Engineer: The target is a nucleotidyl transferase of the AbiEii/AbiGii toxin family, from Deinococci: MNLEQIHARLAALALPPGEFVLHSSASLVLRGILPEAVDLDIVARGPAWSRALELVAATAATLDRGRQDLRVKVGDDVEIYDGWLGEPAAAVVARAEVVAGVPCAPLADVIAMKERLDRPKDRRHLALIRAHLQERGGRLDAS

The starting binder is a nanobody: DVQLVESGGGLVQPGGSLRLSCAASESISSDDIMAWYRQGPGEQRELVAVIIDERSRFYADSVKGRFTISRDNAKNMVYLLMSNLRPEDTAVYYCNRTDGGPWGQGTQVTVSS

The two are predicted to dock like this:
């Protein structure tokens, strides 16, 4: 999914504004760090989590357990969680930053999750994030 | 290969009550998230109630306060207690896991005066 496809896919979920964040690789697409993401990882609280549970009645959505959270899977390309790496969704959502019109987890949160998971793809993404920050850090870090 | 067999449906008047049962052919793990679904005439199947664990349940707004999901892991049973039934509750009711599994035949509930 590119940036336009991410916007369209999010709009189709009809999640209540202010009650969710886009996390992981899809947030990096919105930041211009990746050209595309395979899926959407969403952290949802309150009414947005209730909406995710309503989607389980829809034909392609399922609900299962993660290690420390619950997960709604919508089709092959969307995962919606009620928590993130042991942190409750309310705290994760409270840190939201708007990126390209979408509430996203802060870049620091994405870095921390990728450092913790340390999969081959996470190392590649961390390298791209570092390159992105070095390009912008010189402009933002006015000595 | 777990088969789920729904039962307890029937014809009932508005305001009435029914208890649906779901028997599993093999042991259901206490970690399995179980649910009741329903499908009305010409409608898509919808989620009615979810039992996540002994203390965590979710209900669709249309049935909240009227329906209660429960389970008995020792008997491999899941139940749906339906009270204050309305004509719009008329549907075939299905029990299943929420993570995708084969559907049973369901049990018909008809609410009519």
């Amino acid at each position: 999914m590119n940036l336009e496809q991410i916007h369209a896919r999010l709009a189709a979920l009809a999640l209540p504004p202010g009650e969710f964040v886009l996390h992981s690789s899809a947030s990096l697409v919105l930041r211009g760090i990746l050209p595309e993401a395979v899926d959407l990882d969403i952290v949802a609280r309150g009414p947005a989590w209730s909406r995710a549970l309503e989607l389980v009645a829809a034909t392609a959505a399922t609900l299962d357990r993660g290690r420390q959270d619950l997960r709604v899977k919508v089709g092959d390309d969307v995962e919606i969680y009620d928590g993130w790496l042991g942190e409750p969704a309310a705290a994760v959502v409270a840190r939201a930053e708007v990126v390209a019109g979408v509430p996203c987890a802060p870049l620091a949160d994405v870095i921390a999750m990728k450092e913790r998971l340390d999969r081959p793809k996470d190392r590649r993404h961390l390298a791209l994030i570092r390159a992105h920050l070095q390009e912008r850090g010189g402009r933002l870090d006015a000595s | 290969d777990v088969q789920l067999v729904e039962s307890g449906g029937g014809l009932v008047q508005p305001g009435g009550s029914l208890r649906l049962s779901c028997a599993a052919s093999e042991s259901i793990s206490s970690d399995d998230i179980m649910a009741w679904y329903r499908q009305g005439p010409g409608e898509q199947r919808e989620l009615v109630a979810v039992i996540i664990d002994e203390r965590s349940r979710f209900y669709a707004d249309s049935v909240k306060g009227r329906f209660t999901i429960s389970r008995d892991n020792a008997k491999n049973m899941v139940y749906l207690l339906m009270s204050n039934l309305r004509p719009e509750d008329t549907a075939v009711y299905y029990c299943n896991r929420t993570d995708g599994g084969p559907w049973g035949q369901g049990t018909q509930v008809t609410v009519s005066s």

Where do they meet?

Analyst: Numbering runs sequentially along each chain, without an antibody scheme. The target site spans helical Trp49, Leu53 and Val56 to Ala58, strand residues Thr62 to Arg65 and Leu70, and Asp82 in a loop. Every structure and outcome here is a computed prediction, with no experiment to confirm it.

Binder Thr98 and Ile33 lie against target Leu63, while binder Asp31 and Ile52 form backbone hydrogen bonds with target Arg65. The binder's Leu47 and Phe58 cover the helical side.

Engineer: With that as the reference, what does the mutation T98F do?

Analyst: It is predicted to diminish binding sharply. Thr98, in CDR3, pairs backbone to backbone with target Leu63, hydrogen-bonds to that backbone through its side chain, and packs against the residue. Phenylalanine adds bulk and has no hydroxyl, either of which may explain why the variant cannot be placed reliably.

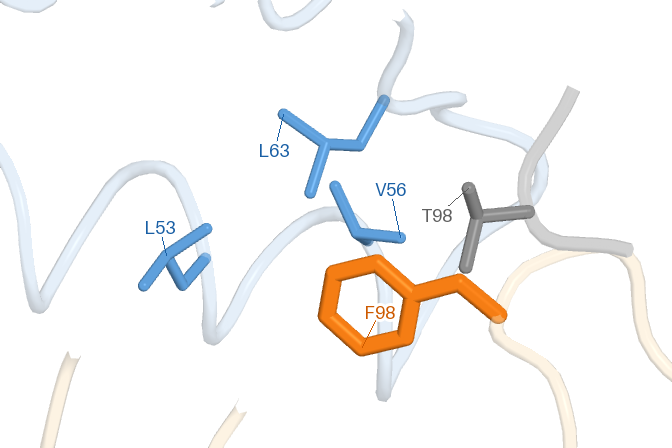
T98F beside target Leu53, Val56 and Leu63, with the old side chain gray, the new one orange and target residues blue. Here and below, any dashes link polar atoms that lie close in one sampled model; the description keeps to bonds found in a majority of the models.

Engineer: What about R55D+G101D?

Analyst: The modelled interaction gets weaker. Neither original binder residue touches the target steadily, and the variant's placement is uncertain, so contacts offer no explanation. Both mutations make the binder more negative, but their effects cannot be separated.

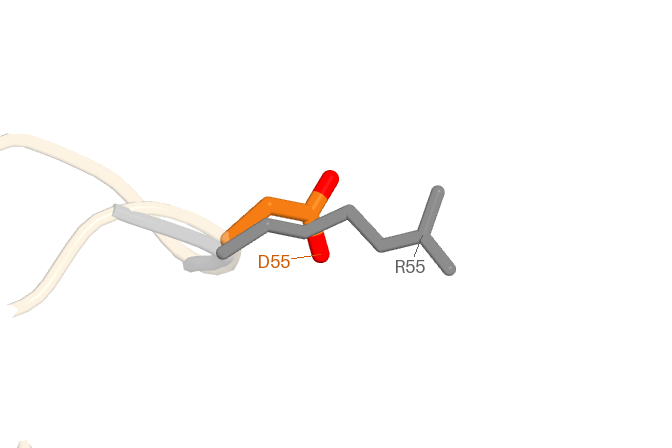
R55D, with the variant laid onto the earlier pose and no target residue close enough to draw.

Engineer: How does I33Y+D99S fare?

Analyst: It is predicted to bind far more weakly. Ile33 in CDR1 rests against target Leu63 and Asp64, while Asp99 in CDR3 only grazes target Thr62 to Asp64. No dependable complex emerges afterwards. Tyrosine may be too large, though either mutation could be responsible.

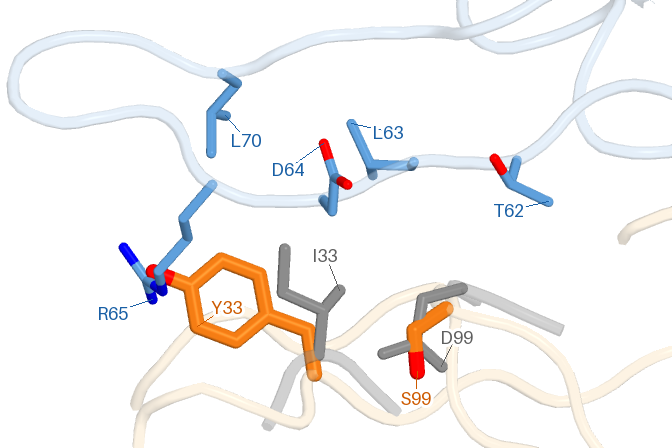
I33Y+D99S laid onto the earlier pose, near target Thr62 to Arg65 and Leu70.

Engineer: And T98I?

Analyst: The modelled interaction gets much weaker, with no reliable arrangement on the target. Isoleucine branches like threonine but is larger and nonpolar. As with phenylalanine, this suggests that the fit against target Leu63 needs threonine's hydroxyl, its small size, or both.

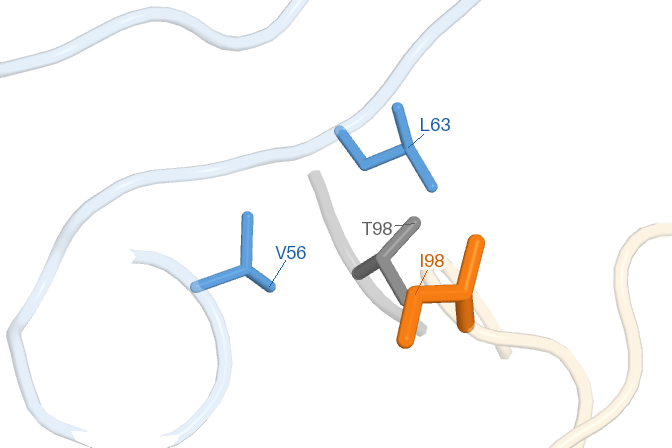
T98I beside target Val56 and Leu63.

Engineer: What happens with I52V?

Analyst: It is predicted to boost binding, and the variant becomes the reference. One carbon shorter, this CDR2 residue keeps the backbone hydrogen bond to target Arg65 and the packing against Leu70. Elsewhere, binder Tyr37 meets target Ala57, binder Leu47 trades target Ala57 for Leu53, and binder Phe58 reaches target Leu70. The smaller side chain may let the surfaces settle together better.

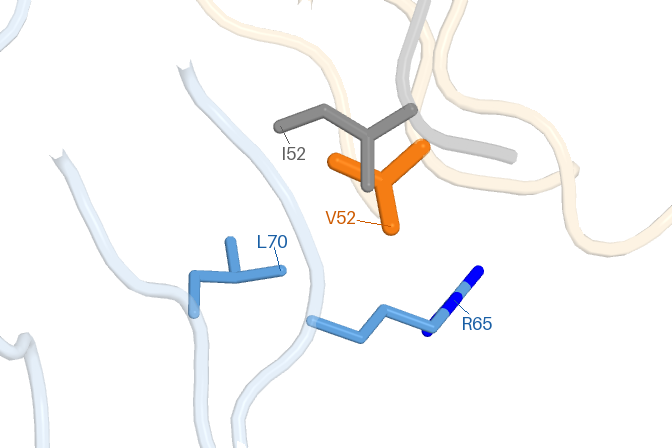
I52V beside target Arg65 and Leu70.

Engineer: What does I33P do?

Analyst: It is predicted to diminish binding greatly. The packing against target Leu63 and Asp64 gives way to an uncertain placement. Proline restricts the backbone and removes its amide hydrogen, so it may distort CDR1 as well as losing isoleucine's shape.

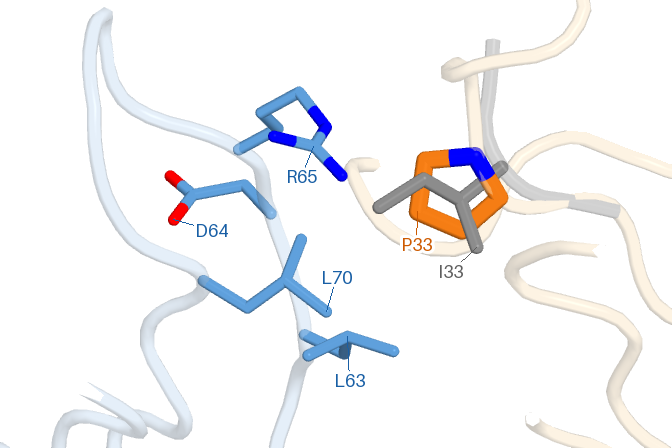
I33P among target Leu63, Asp64, Arg65 and Leu70.

Engineer: And F58L+T98V?

Analyst: That variant is predicted to bind much more weakly, and it has no trustworthy pose. Leucine replaces the ring covering target Leu53 and Leu70. Valine is about threonine's size but lacks a hydroxyl to bond with the backbone of target Leu63. That fits a role for the hydroxyl, although this trial isolates neither mutation.

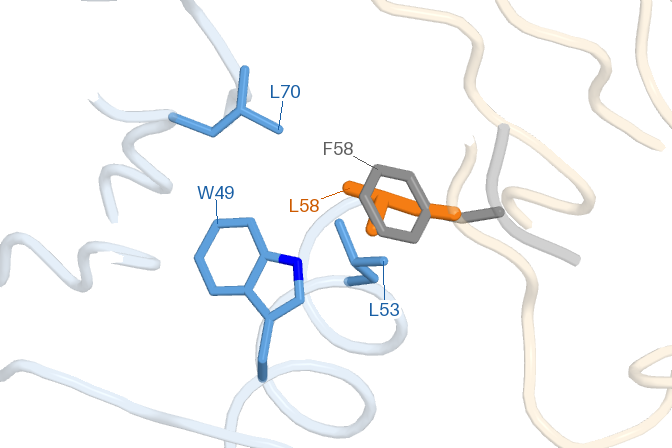
F58L near target Trp49, Leu53 and Leu70.

Engineer: What comes of V52I+D99S?

Analyst: The modelled interaction gets far weaker, and the binder's position becomes uncertain. This variant is simply the starting design plus D99S. Since binder Ile52 contacts target Arg65 and Leu70 in that design, suspicion falls on losing Asp99. In the reference it only brushes target Thr62 and Leu63, so it might instead support the shape of CDR3.

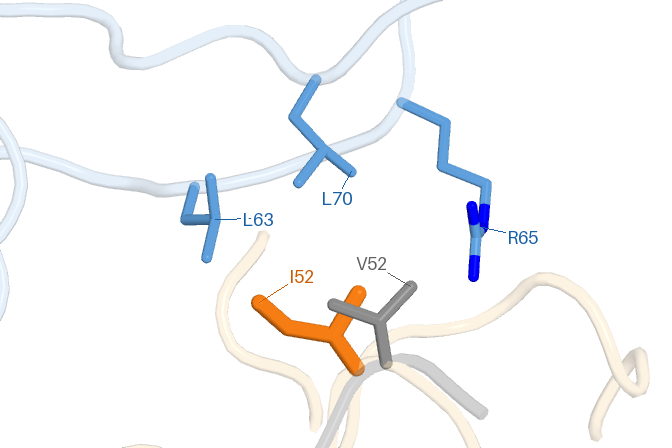
V52I near target Leu63, Arg65 and Leu70.

Engineer: How about E54Q+F58Q?

Analyst: The pair is predicted to boost binding and is carried into the reference. Binder position 54 has no stable target contact before or after. At 58, hydrophobic packing against target Leu53 and Leu70 gives way to hydrogen bonds with Trp49 and Asp82, both suitable partners for glutamine's amide. Binder Leu47 shifts from target Leu53 to Val56, and binder Val50 meets target Leu63. This trial alone cannot assign the credit.

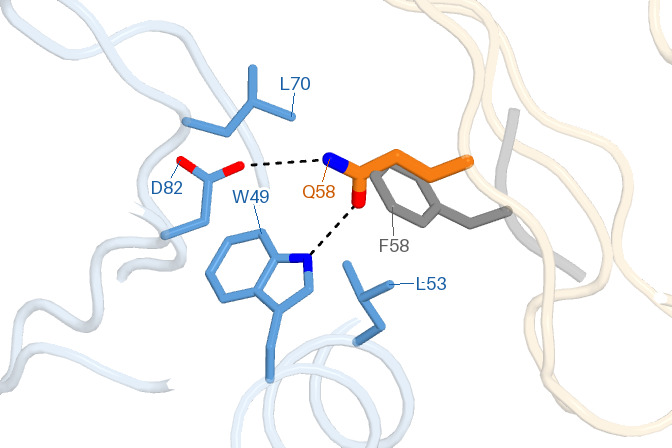
F58Q among target Trp49, Leu53, Leu70 and Asp82.

Engineer: What does Q58F do from there?

Analyst: The modelled interaction is essentially unchanged, so the reference keeps Gln58. Phenylalanine gives up the hydrogen bonds and regains target Leu53 and Leu70, and the changes at binder Leu47 and Val50 reverse. This patch apparently accepts either chemistry. That points to E54Q as the source of the previous gain, perhaps through removing a negative charge.

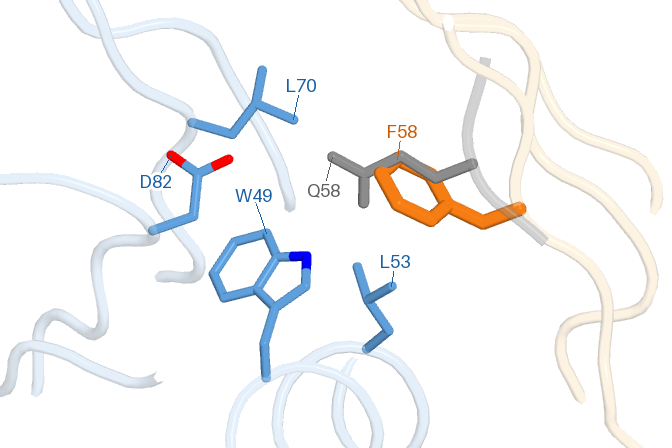
Q58F among target Trp49, Leu53, Leu70 and Asp82.

Engineer: And D32I+Q58F?

Analyst: This variant is predicted to bind more tightly and takes over as the reference. Phe58 replaces glutamine's hydrogen bonds with packing against target Trp49, Leu53 and Leu70, and the contacts of binder Leu47 and Val50 again revert. Because Q58F alone is neutral, D32I appears to make the difference. Neither residue at binder position 32 holds a target contact, so the effect may be indirect, through charge or CDR1 shape.

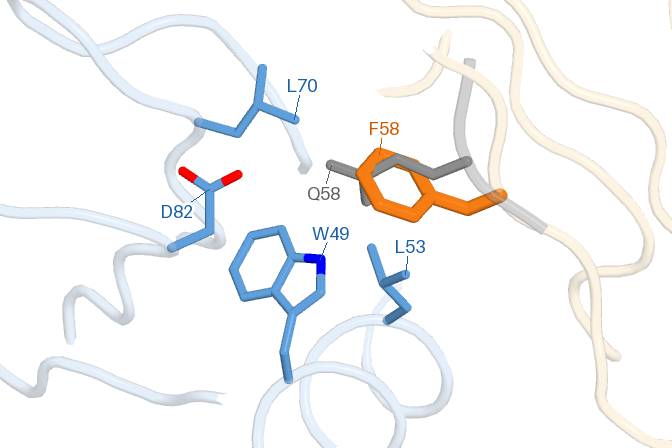
Q58F with target Trp49, Leu53, Leu70 and Asp82 around it.

Engineer: What is the effect of I33V?

Analyst: The modelled interaction gets much weaker, and no convincing pose remains. Valine is only a carbon shorter, which suggests that isoleucine's full reach matters against target Leu63 and Asp64. The trimming that helps at binder position 52 does not transfer here.

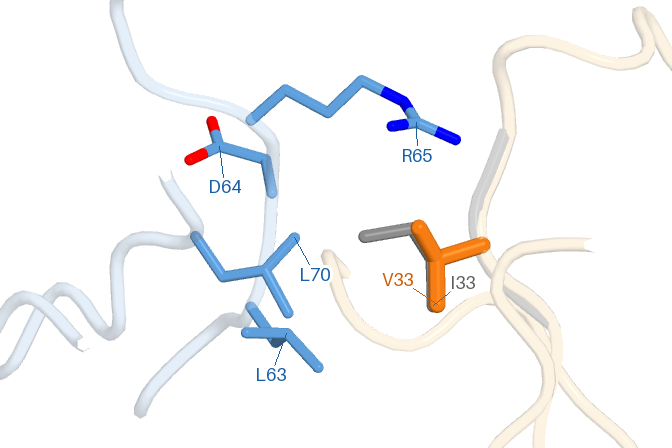
I33V laid onto the earlier pose, near target Leu63, Asp64, Arg65 and Leu70.

Engineer: How does R55N+S56K turn out?

Analyst: The modelled interaction gets stronger, and both mutations join the reference. Binder Ser56 has no lasting target contact, whereas Lys56 lies against target Leu70 and forms a salt bridge with Asp82. Lysine suits that spot, having a hydrocarbon stem and a positive tip. Binder position 55 stays without a steady partner, so S56K is the likelier contributor, though it is not isolated.

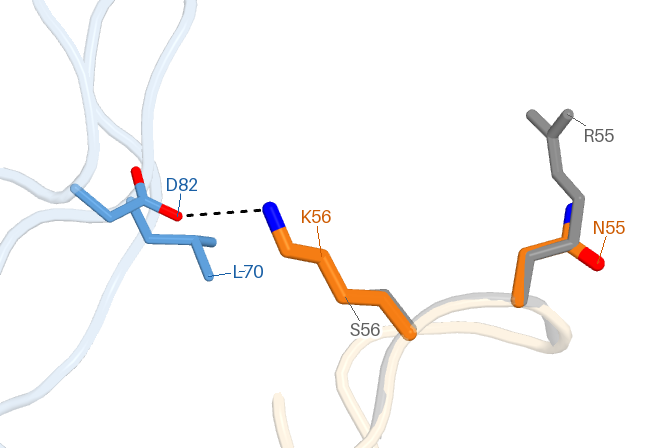
R55N+S56K near target Leu70 and Asp82.

Engineer: What does V52I do in this setting?

Analyst: It is predicted to diminish binding, so Val52 stays. Both residues make the backbone hydrogen bond to target Arg65 and touch Leu70. The contacts do not explain the difference, but it agrees with the earlier preference for valine.

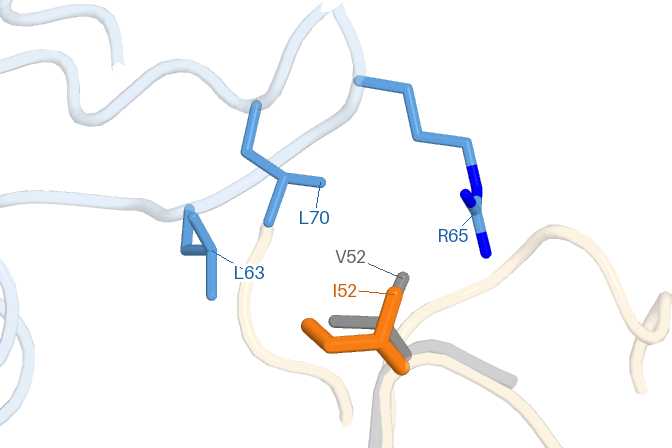
V52I beside target Leu63, Arg65 and Leu70.

Engineer: And V52R?

Analyst: That variant is predicted to bind far more weakly and cannot be positioned with confidence. A long, positive side chain is probably a poor match where compact valine sits by the target's hydrophobic Leu70 and positive Arg65.

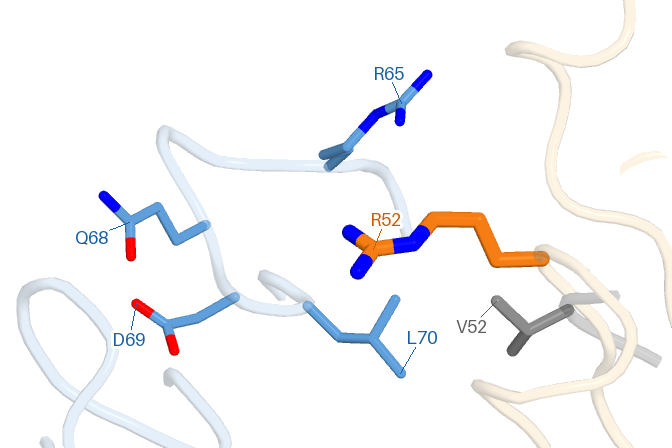
V52R near target Arg65, Gln68, Asp69 and Leu70.

Engineer: Which design is best overall?

Analyst: The one carrying D32I+I52V+E54Q+R55N+S56K, which has a confidently modelled interface and is predicted to bind far more tightly than the start: DVQLVESGGGLVQPGGSLRLSCAASESISSDIIMAWYRQGPGEQRELVAVIVDQNKRFYADSVKGRFTISRDNAKNMVYLLMSNLRPEDTAVYYCNRTDGGPWGQGTQVTVSS

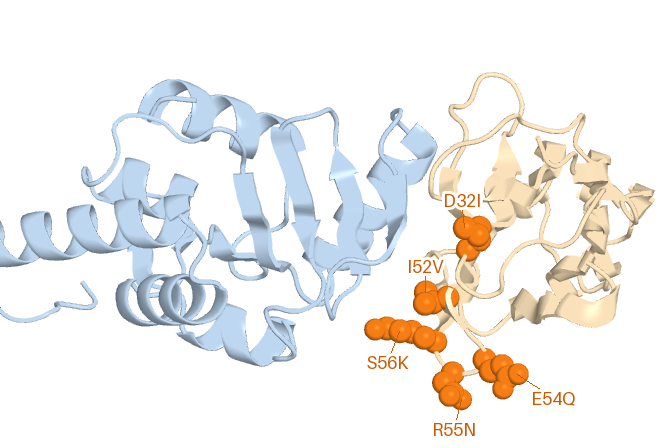
The whole final complex, with the target pale blue, the binder pale orange and side chains that differ from the start as orange spheres.

Engineer: What does this target want from a binder?

Analyst: The predictions favor Thr98 hydrogen-bonded to target Leu63, Ile33 against target Leu63 and Asp64, and backbone hydrogen bonds linking binder Asp31 and Val52 to target Arg65. Around target Leu70, they favor compact valine at 52 and, alongside Asn55, a lysine at 56 that reaches target Asp82. Binder position 58 can use phenylalanine for packing or glutamine for hydrogen bonds, while framework Tyr37 and Leu47 cover target Ala57 and Leu53. Away from direct contact, uncharged Ile32 and Gln54 appear preferable in the binder, yet Asp99 seems worth keeping.

They disfavor larger nonpolar residues in place of Thr98, valine or proline at 33, and isoleucine or especially arginine at 52.